Researcher: This site on a DUF1540 domain-containing protein from unclassified Candidatus Omnitrophota is mostly loops, with aromatic rings set among charged and polar groups. How does an antibody cover the greasy parts while satisfying the rest?

Target: MDMKMPAVNQCNADQCAYNSDNQCHAIAITIGDENNPLCDTAFKYSTKGGVPELAGSVGACKVTSCKLNKSLECSSGGIEVKMHSNNPACNTFQTK

Starting Fv: VH: QVQLQETGGGLVQPGGSMKISCVTSGFTFSKYFMSWVRQSPGKGLEWVAEIAAKINGGTTYYAPSVKGRFTVSRDDSQNMVYLQMNNLRAEDTGIYYCAQVNLPPPTLAYWGQGTTVTVSS VL: DIVLTQTPLTLPVSPGQRATISCRASQSLLLFRINYLNWYQQKPGQPPKLLVHAASKLHSGVPARFSGSGSGTDFTLTIHPVEPEDFATYYCQQFYDLPWTFGGGTKLEIK

Predicted complex (target, then binder):
Amino acid sequence: MDMKMPAVNQCNADQCAYNSDNQCHAIAITIGDENNPLCDTAFKYSTKGGVPELAGSVGACKVTSCKLNKSLECSSGGIEVKMHSNNPACNTFQTK
Amino acid sequence: QVQLQETGGGLVQPGGSMKISCVTSGFTFSKYFMSWVRQSPGKGLEWVAEIAAKINGGTTYYAPSVKGRFTVSRDDSQNMVYLQMNNLRAEDTGIYYCAQVNLPPPTLAYWGQGTTVTVSS
Amino acid sequence: DIVLTQTPLTLPVSPGQRATISCRASQSLLLFRINYLNWYQQKPGQPPKLLVHAASKLHSGVPARFSGSGSGTDFTLTIHPVEPEDFATYYCQQFYDLPWTFGGGTKLEIK
């Protein structure tokens, strides 16, 4: 069985240390600040990190109020992360 | 048992040059960013320079007050970070600390004892 | 450059009392739900020691009588109760934008 993590298709959090050219380059991210649908992996720094050759993937989702959350995993075909004020929100989140 | 120790300070005339060193132990040095911070009675604590870990490109950053005159470098085989200081001025006088930068989020978690640089005629 | 303004410059207190030290930033230090503001303690002849990171998170081994609070531009370090070993100078420091900067310090003195 091939287990595939959903891709992070776009992320406009351009001050995040894992973001280059509106792409996430962290190998895997966690969605959910508790039950809030936010990227919990983001942080600001002057030096960029991650793996530039790879697109980021969703490694876990803590947001049980999301329709797409199945057993604390994201079942979407991919997500977008969009800044809402100072918060990097999962813009693919759907309420149950 | 993280340890950092600076050496190489002393008296130097204005316009002169000096290189100070920081030897480290108790952590995997090659994985950490390192920072230089100085302290003087007139200016308090002032960040001077930072060098990224080699896996992050070894990028260097400088405070505007020292850019073009100071060069930070590292030798991962010897667990050492260096600060080359050229064209020294009286306002560069102070105690120079090296510090380990922890991420995320960033902190200056461990500091050395400091080495004193005095720029005076 | 981000300016950090600490008040007061000198804070006389007696052991057992509460000490409150303020740090005000010239712009918000909040992004990604993190405040990029740290607190350090420094005693004479010693390097600074990290006390608090991300505005409110105590560094390992720091006594519970220390606490940090605030967000955005206004931050506070509180010591309650003040112990004799707490008389020192306290600095705030930001990691939001280069160049990284420190506050001017607050000297906690015995009253």
């Amino acid at each position: 069985m091939d287990m595939k993590m959903p891709a992070v298709n776009q992320c406009n959090a351009d001050q995040c240390a894992y973001n280059s050219d509106n792409q996430c380059h962290a190998i895997a991210i966690t969605i959910g600040d508790e039950n809030n649908p936010l990227c919990d992996t983001a942080f600001k720094y002057s030096t960029k990190g991650g793996v530039p050759e790879l697109a980021g993937s969703v490694g876990a989702c803590k947001v049980t109020s999301c329709k797409l959350n199945k057993s604390l995993e994201c079942s979407s075909g991919g997500i977008e992360v969009k800044m809402h004020s100072n918060n990097p929100a999962c813009n693919t989140f759907q309420t149950k | 048992q993280v340890q950092l120790q600076e050496t190489g300070g002393g008296l130097v005339q204005p316009g002169g040059s000096m290189k100070i060193s920081c030897v480290t132990s108790g952590f995997t040095f090659s994985k950490y960013f390192m920072s230089w911070v100085r302290q003087s009675p007139g200016k308090g604590l002032e960040w001077v320079a930072e060098i990224a870990a080699k896996i992050n490109g070894g990028t260097t950053y400088y405070a505007p007050s020292v850019k073009g005159r100071f060069t930070v470098s590292r030798d991962d085989s010897q667990n050492m970070v260096y600060l080359q200081m050229n064209n020294l001025r009286a306002e560069d006088t102070g105690i120079y600390y090296c510090a380990q930068v922890n991420l995320p989020p960033p902190t200056l978690a461990y500091w050395g004892q400091g080495t004193t640089v005095t720029v005076s005629s | 450059d981000i300016v950090l303004t600490q008040t007061p410059l000198t804070l006389p207190v007696s052991p057992g009392q509460r000490a409150t030290i303020s740090c005000r930033a010239s712009q918000s230090l909040l992004l990604f739900r993190i405040n990029y503001l740290n607190w350090y303690q420094q005693k004479p002849g010693q390097p600074p020691k990290l006390l608090v990171h991300a505005a409110s998170k105590l560094h390992s081994g720091v006594p519970a009588r220390f606490s940090g609070s605030g967000s955005g531009t206004d931050f506070t370090l509180t010591i309650h109760p003040v112990e004799p070993e707490d008389f020192a100078t306290y600095y705030c420091q930001q990691f939001y934008d280069l160049p990284w900067t420190f506050g001017g310090g607050t000297k906690l003195e015995i009253k």

Modeller: All structures and outcomes here are predictions, untested by experiment. Numbering runs sequentially along each chain, with HC for heavy and LC for light.

Researcher: LC Arg33 in CDR-L1 forms a salt bridge with target Asp33 and touches Leu38. Does tryptophan in its place improve recognition?

Modeller: No, predicted recognition worsens. The ring contacts both residues and target Asn87, but probably cannot make up for the lost charge pairing.

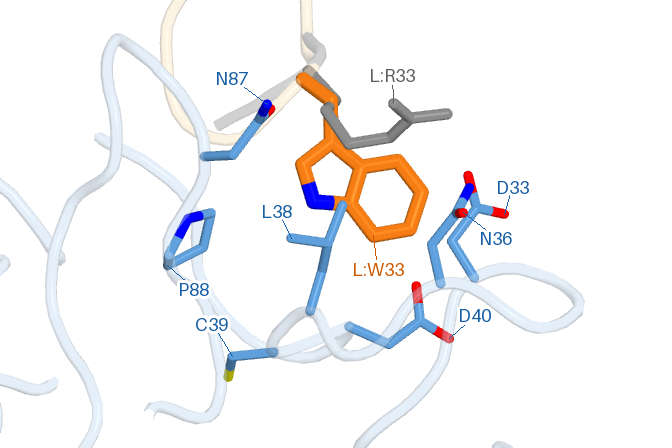
Tryptophan in place of LC Arg33 near target Asp33, Leu38 and Asn87, with the old side chain gray, the new orange and the target blue. Only one of the repeated predictions is pictured each time, with dashes for its possible hydrogen bonds; a bond that most other predictions lack is treated as absent in the text.

Researcher: LC Tyr36 lies against target Lys44 and hydrogen-bonds to its backbone. Serine in its place: better, worse or tie?

Modeller: Worse, in the model. Serine makes no lasting contact, apparently being too short, and HC Tyr61 loses its packing against target Ser46.

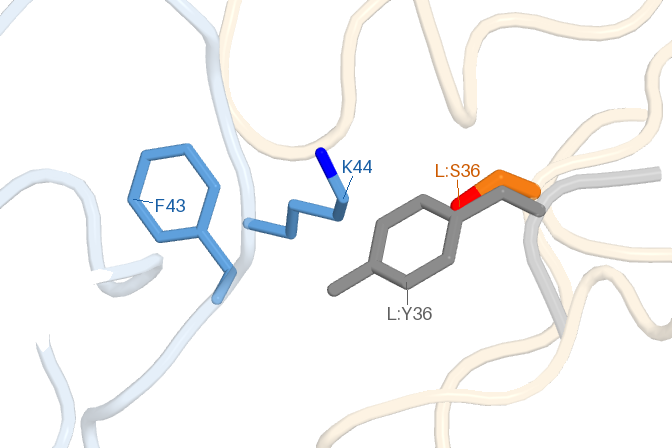
Serine in place of LC Tyr36, with target Phe43 and Lys44.

Researcher: LC Leu98 in CDR-L3 rests on target Ser46. How does proline look there?

Modeller: Unremarkable, with predicted binding about the same. Proline keeps that contact, which seems not to require leucine.

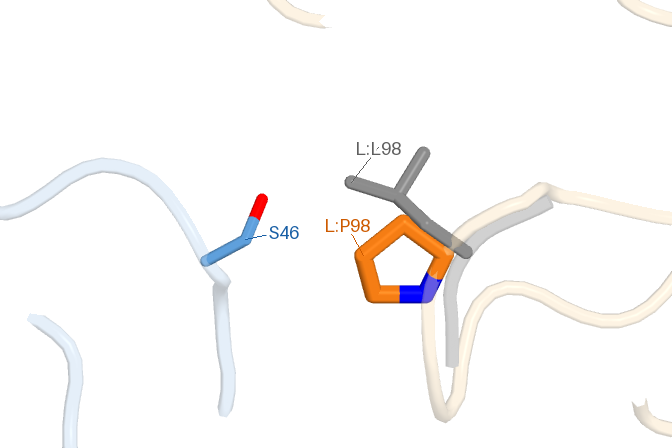
Proline in place of LC Leu98, with target Ser46.

Researcher: LC Asp97 forms a salt bridge with target Lys44. Would asparagine there mature affinity?

Modeller: No, computed affinity stays flat. The amide hydrogen-bonds to Lys44, suggesting the charge is dispensable.

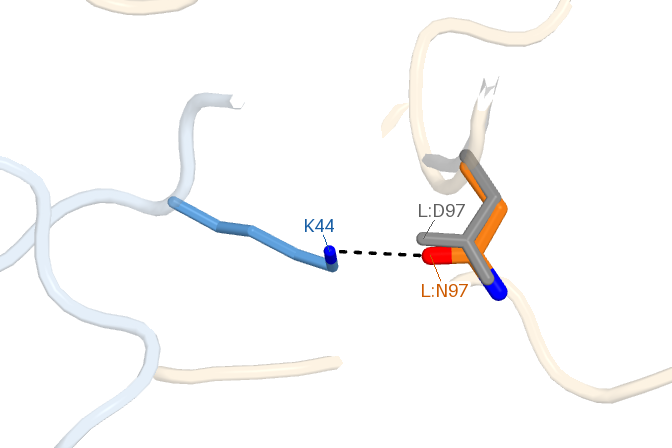
Asparagine in place of LC Asp97, with target Lys44.

Researcher: In CDR-H3, take isoleucine in place of HC Leu103, arginine in place of Pro105 and valine in place of Thr107. Only Leu103 has a steady contact, with target Tyr45. Would this candidate improve on the current lead?

Modeller: No, it is a large predicted setback. No reliable bound arrangement emerges, and the three changes cannot be judged separately.

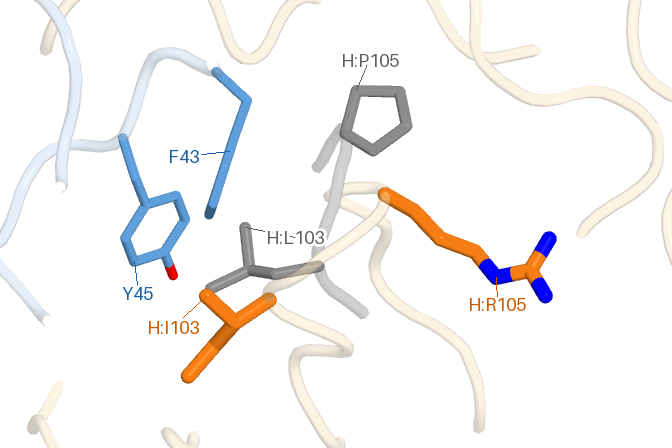
Isoleucine in place of HC Leu103 and arginine in place of HC Pro105, with target Phe43 and Tyr45.

Researcher: What would you anticipate from just alanine in place of HC Pro105, which has no stable target contact?

Modeller: A steep decline in predicted binding, with the docking uncertain. Contacts don't explain it. Proline restricts the backbone, so it may shape the loop for its neighbours.

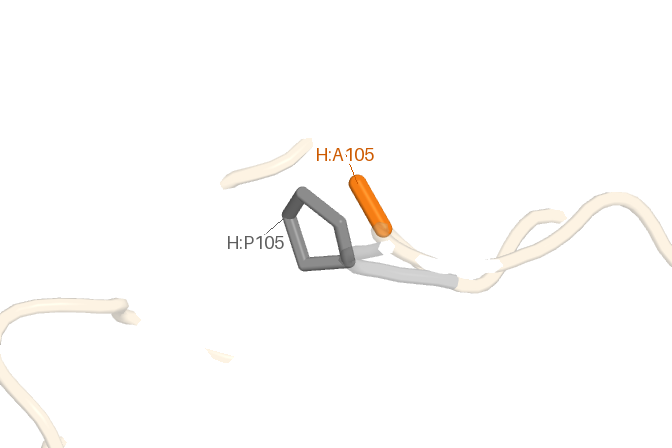
Alanine in place of HC Pro105, with no target residue close enough to draw.

Researcher: HC Glu50 in CDR-H2 hydrogen-bonds to target Tyr45. Does leucine in its place improve recognition?

Modeller: No, modelled recognition worsens greatly. Leucine only grazes target Ser46, while LC Phe95 and Trp100 lose contact with Tyr45. The hydrogen bond may hold that ring in its pocket.

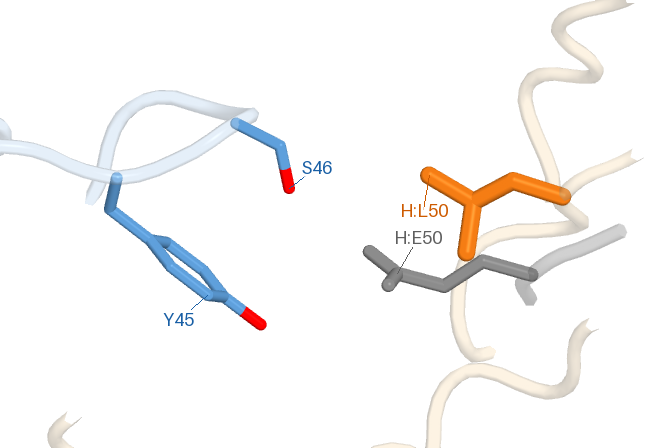
Leucine in place of HC Glu50, with target Tyr45 and Ser46.

Researcher: HC Phe33 in CDR-H1 presses against target Tyr45 and Thr47. How would you tag leucine there?

Modeller: Better, by prediction, so it becomes the current lead. Leucine keeps both contacts. HC Asn56 now meets target Thr47, and LC Arg33 adds a salt bridge to target Asp40 and a hydrogen bond to the Cys39 backbone. The HC Tyr61 hydrogen bond and LC Leu98 contact drop out. Perhaps the smaller side chain lets the target settle differently.

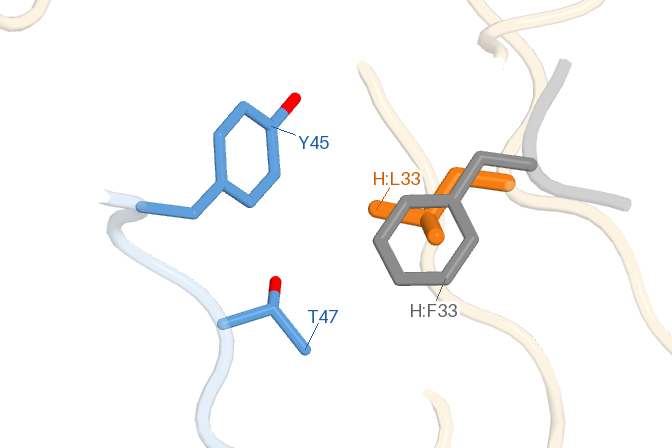
Leucine in place of HC Phe33, with target Tyr45 and Thr47.

Researcher: HC Pro106 sits against target Tyr45. How does arginine look in its place?

Modeller: Very poor; predicted binding deteriorates sharply, leaving no trustworthy complex. A long, charged chain may disturb both the loop and the pocket around Tyr45.

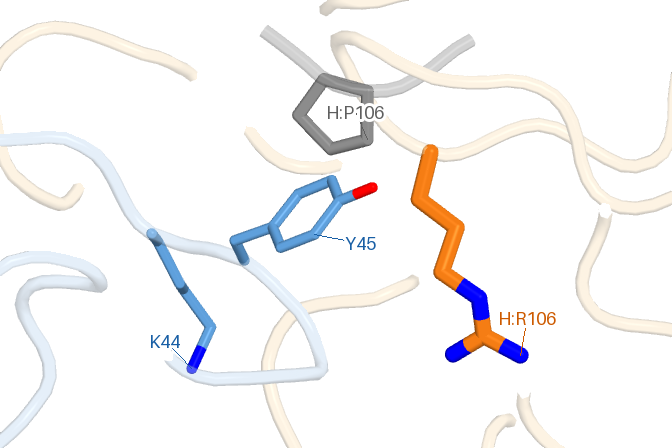
Arginine in place of HC Pro106, with target Lys44 and Tyr45.

Researcher: HC Pro104 contacts target Phe43. Would tyrosine there be affinity-maturing?

Modeller: No, it erodes predicted affinity. Tyrosine still meets Phe43, but LC Arg33 loses its hydrogen bond to target Cys39. The larger ring may shift the fit in this setting.

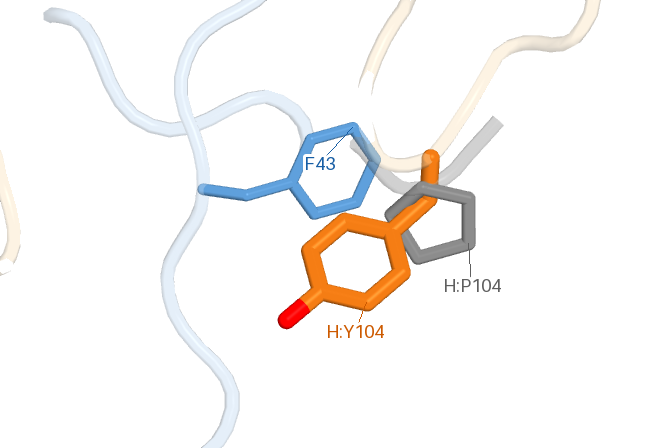
Tyrosine in place of HC Pro104, with target Phe43.

Researcher: Now combine tyrosine in place of HC Pro104, methionine in place of HC Leu103 and tyrosine in place of LC Leu31. On the target, Pro104 touches Phe43, Leu103 touches Phe43 and Tyr45, and Leu31 touches Gln15, Lys44 and Asn86. Would swapping to this candidate help?

Modeller: Yes, it is a predicted improvement, and all three changes enter the current lead. HC Met103 contacts target Tyr45 and Thr47, HC Tyr104 meets Phe43, and LC Tyr31 covers Gln15, Phe43, Lys44 and Met83. LC Phe32 moves toward target Asp33 and Leu38, and LC Leu30 gains a backbone hydrogen bond to Asn86. No single change can take the credit. Since Tyr104 alone fares worse, its companions seem to accommodate or outweigh it.

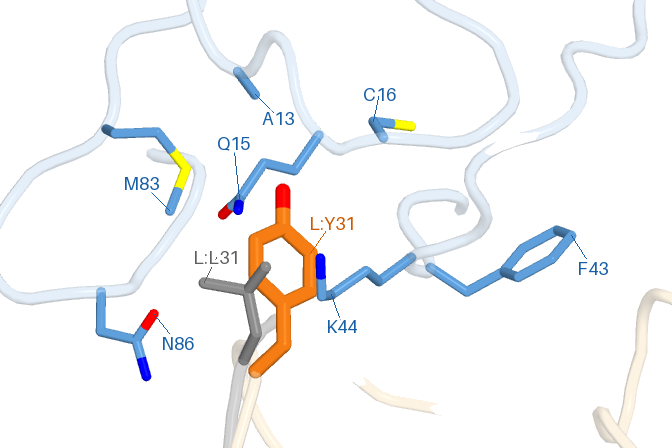
Tyrosine in place of LC Leu31, with target Gln15, Phe43, Lys44 and Met83.

Researcher: LC Arg33 now pairs with target Asp33 and Asp40, and hydrogen-bonds to the Asp40 backbone. What would you anticipate from tyrosine there?

Modeller: A large decline in predicted binding, with no dependable placement on the target. As with tryptophan, a neutral ring seems a poor substitute for a positive charge beside these acids.

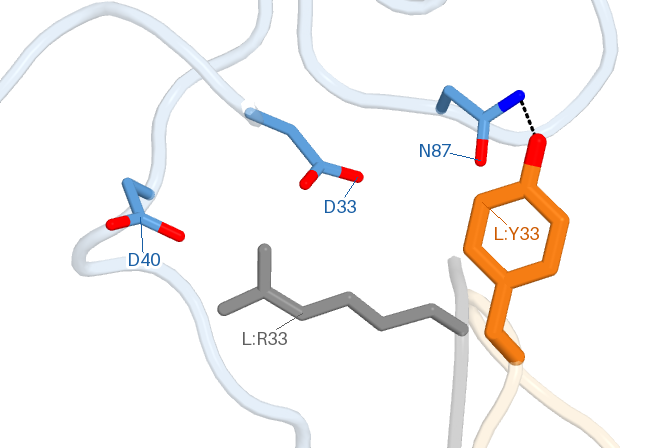
Tyrosine in place of LC Arg33, with target Asp33, Asp40 and Asn87.

Researcher: LC Tyr31 lies across target Gln15, Phe43, Lys44 and Met83. Does tryptophan in its place improve recognition?

Modeller: No; predicted recognition is essentially unaffected. Tryptophan keeps those contacts, reaches target Cys16 and Ala42, and hydrogen-bonds to Gln15. Either ring appears to suffice, so the lead keeps tyrosine.

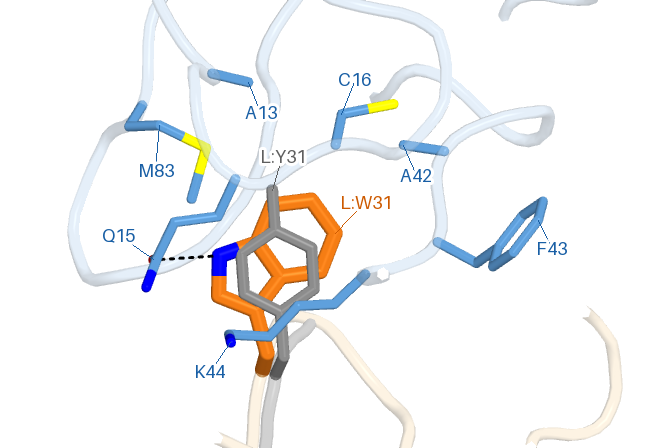
Tryptophan in place of LC Tyr31, with target Gln15, Cys16, Ala42, Phe43, Lys44 and Met83.

Researcher: Consider methionine in place of HC Leu33, aspartate in place of HC Glu50 and leucine in place of LC Arg33. The old residues respectively touch target Tyr45 and Thr47, hydrogen-bond to Tyr45, and pair with Asp33 and Asp40. Better, worse or tie?

Modeller: Far worse, as computed, and the complex is uncertain. Losing the salt bridges or shortening the acid could each matter, but this candidate isolates none of its changes.

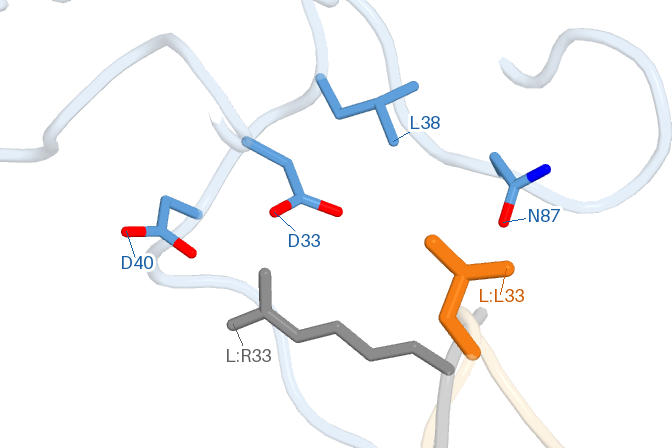
Leucine in place of LC Arg33, with target Asp33, Leu38, Asp40 and Asn87.

Researcher: HC Pro106 still lies against target Tyr45. How does tyrosine look there?

Modeller: Very poor; modelled binding falls steeply, without a credible docked structure. Together with arginine, this suggests the position needs proline's compactness, its rigidity or both.

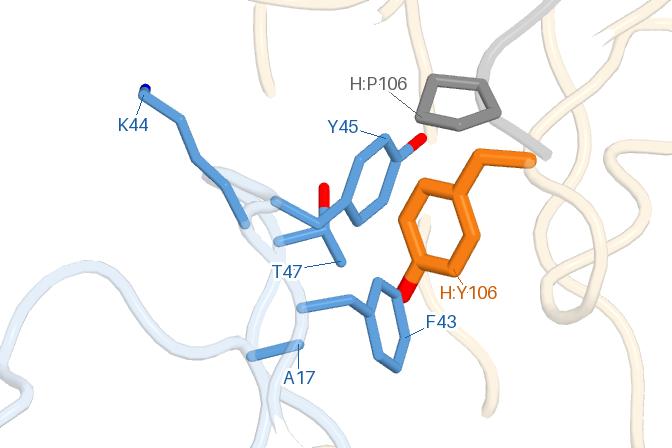
Tyrosine in place of HC Pro106, with target Phe43, Lys44 and Tyr45.

Researcher: LC Asp97 retains its salt bridge with target Lys44. Would glutamine there mature affinity?

Modeller: No, predicted affinity stays level, although glutamine makes no lasting contact. With both amides tolerated, this bridge probably adds little, perhaps because water competes for the charges.

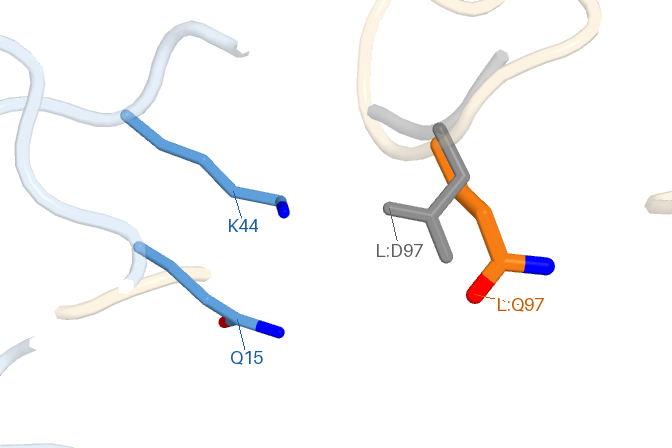
Glutamine in place of LC Asp97, with target Gln15 and Lys44.

Researcher: Which design comes out best overall?

Modeller: The one carrying HC Leu33, Met103 and Tyr104 with LC Tyr31. It is predicted to bind far better than the start, with a confidently modelled interface.

Final Fv: VH: QVQLQETGGGLVQPGGSMKISCVTSGFTFSKYLMSWVRQSPGKGLEWVAEIAAKINGGTTYYAPSVKGRFTVSRDDSQNMVYLQMNNLRAEDTGIYYCAQVNMYPPTLAYWGQGTTVTVSS VL: DIVLTQTPLTLPVSPGQRATISCRASQSLLYFRINYLNWYQQKPGQPPKLLVHAASKLHSGVPARFSGSGSGTDFTLTIHPVEPEDFATYYCQQFYDLPWTFGGGTKLEIK

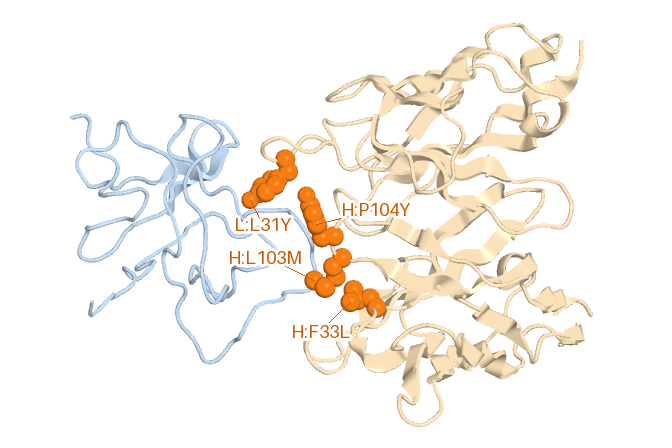
The final complex, with the target pale blue, the binder pale orange and the side chains that differ from the start as orange spheres.

Researcher: So what does this target want from a binder?

Modeller: The predictions favor enclosing target Tyr45 with nonpolar side chains, including HC Leu33, Met103 and Pro106 and LC Phe95 and Trp100, while HC Glu50 supplies a hydrogen bond. They favor a positive charge at LC position 33 for target Asp33 and Asp40, and tyrosine at LC position 36 to reach the Lys44 backbone. Around target Phe43, they favor HC Tyr104 when accompanied by HC Met103 and an aromatic ring at LC position 31.

LC positions 97 and 98 appear tolerant. The changes to avoid, on these predictions, are replacing HC Pro105 or Pro106, making HC Glu50 nonpolar, shrinking LC Tyr36 and trading the charge of LC Arg33 for bulk.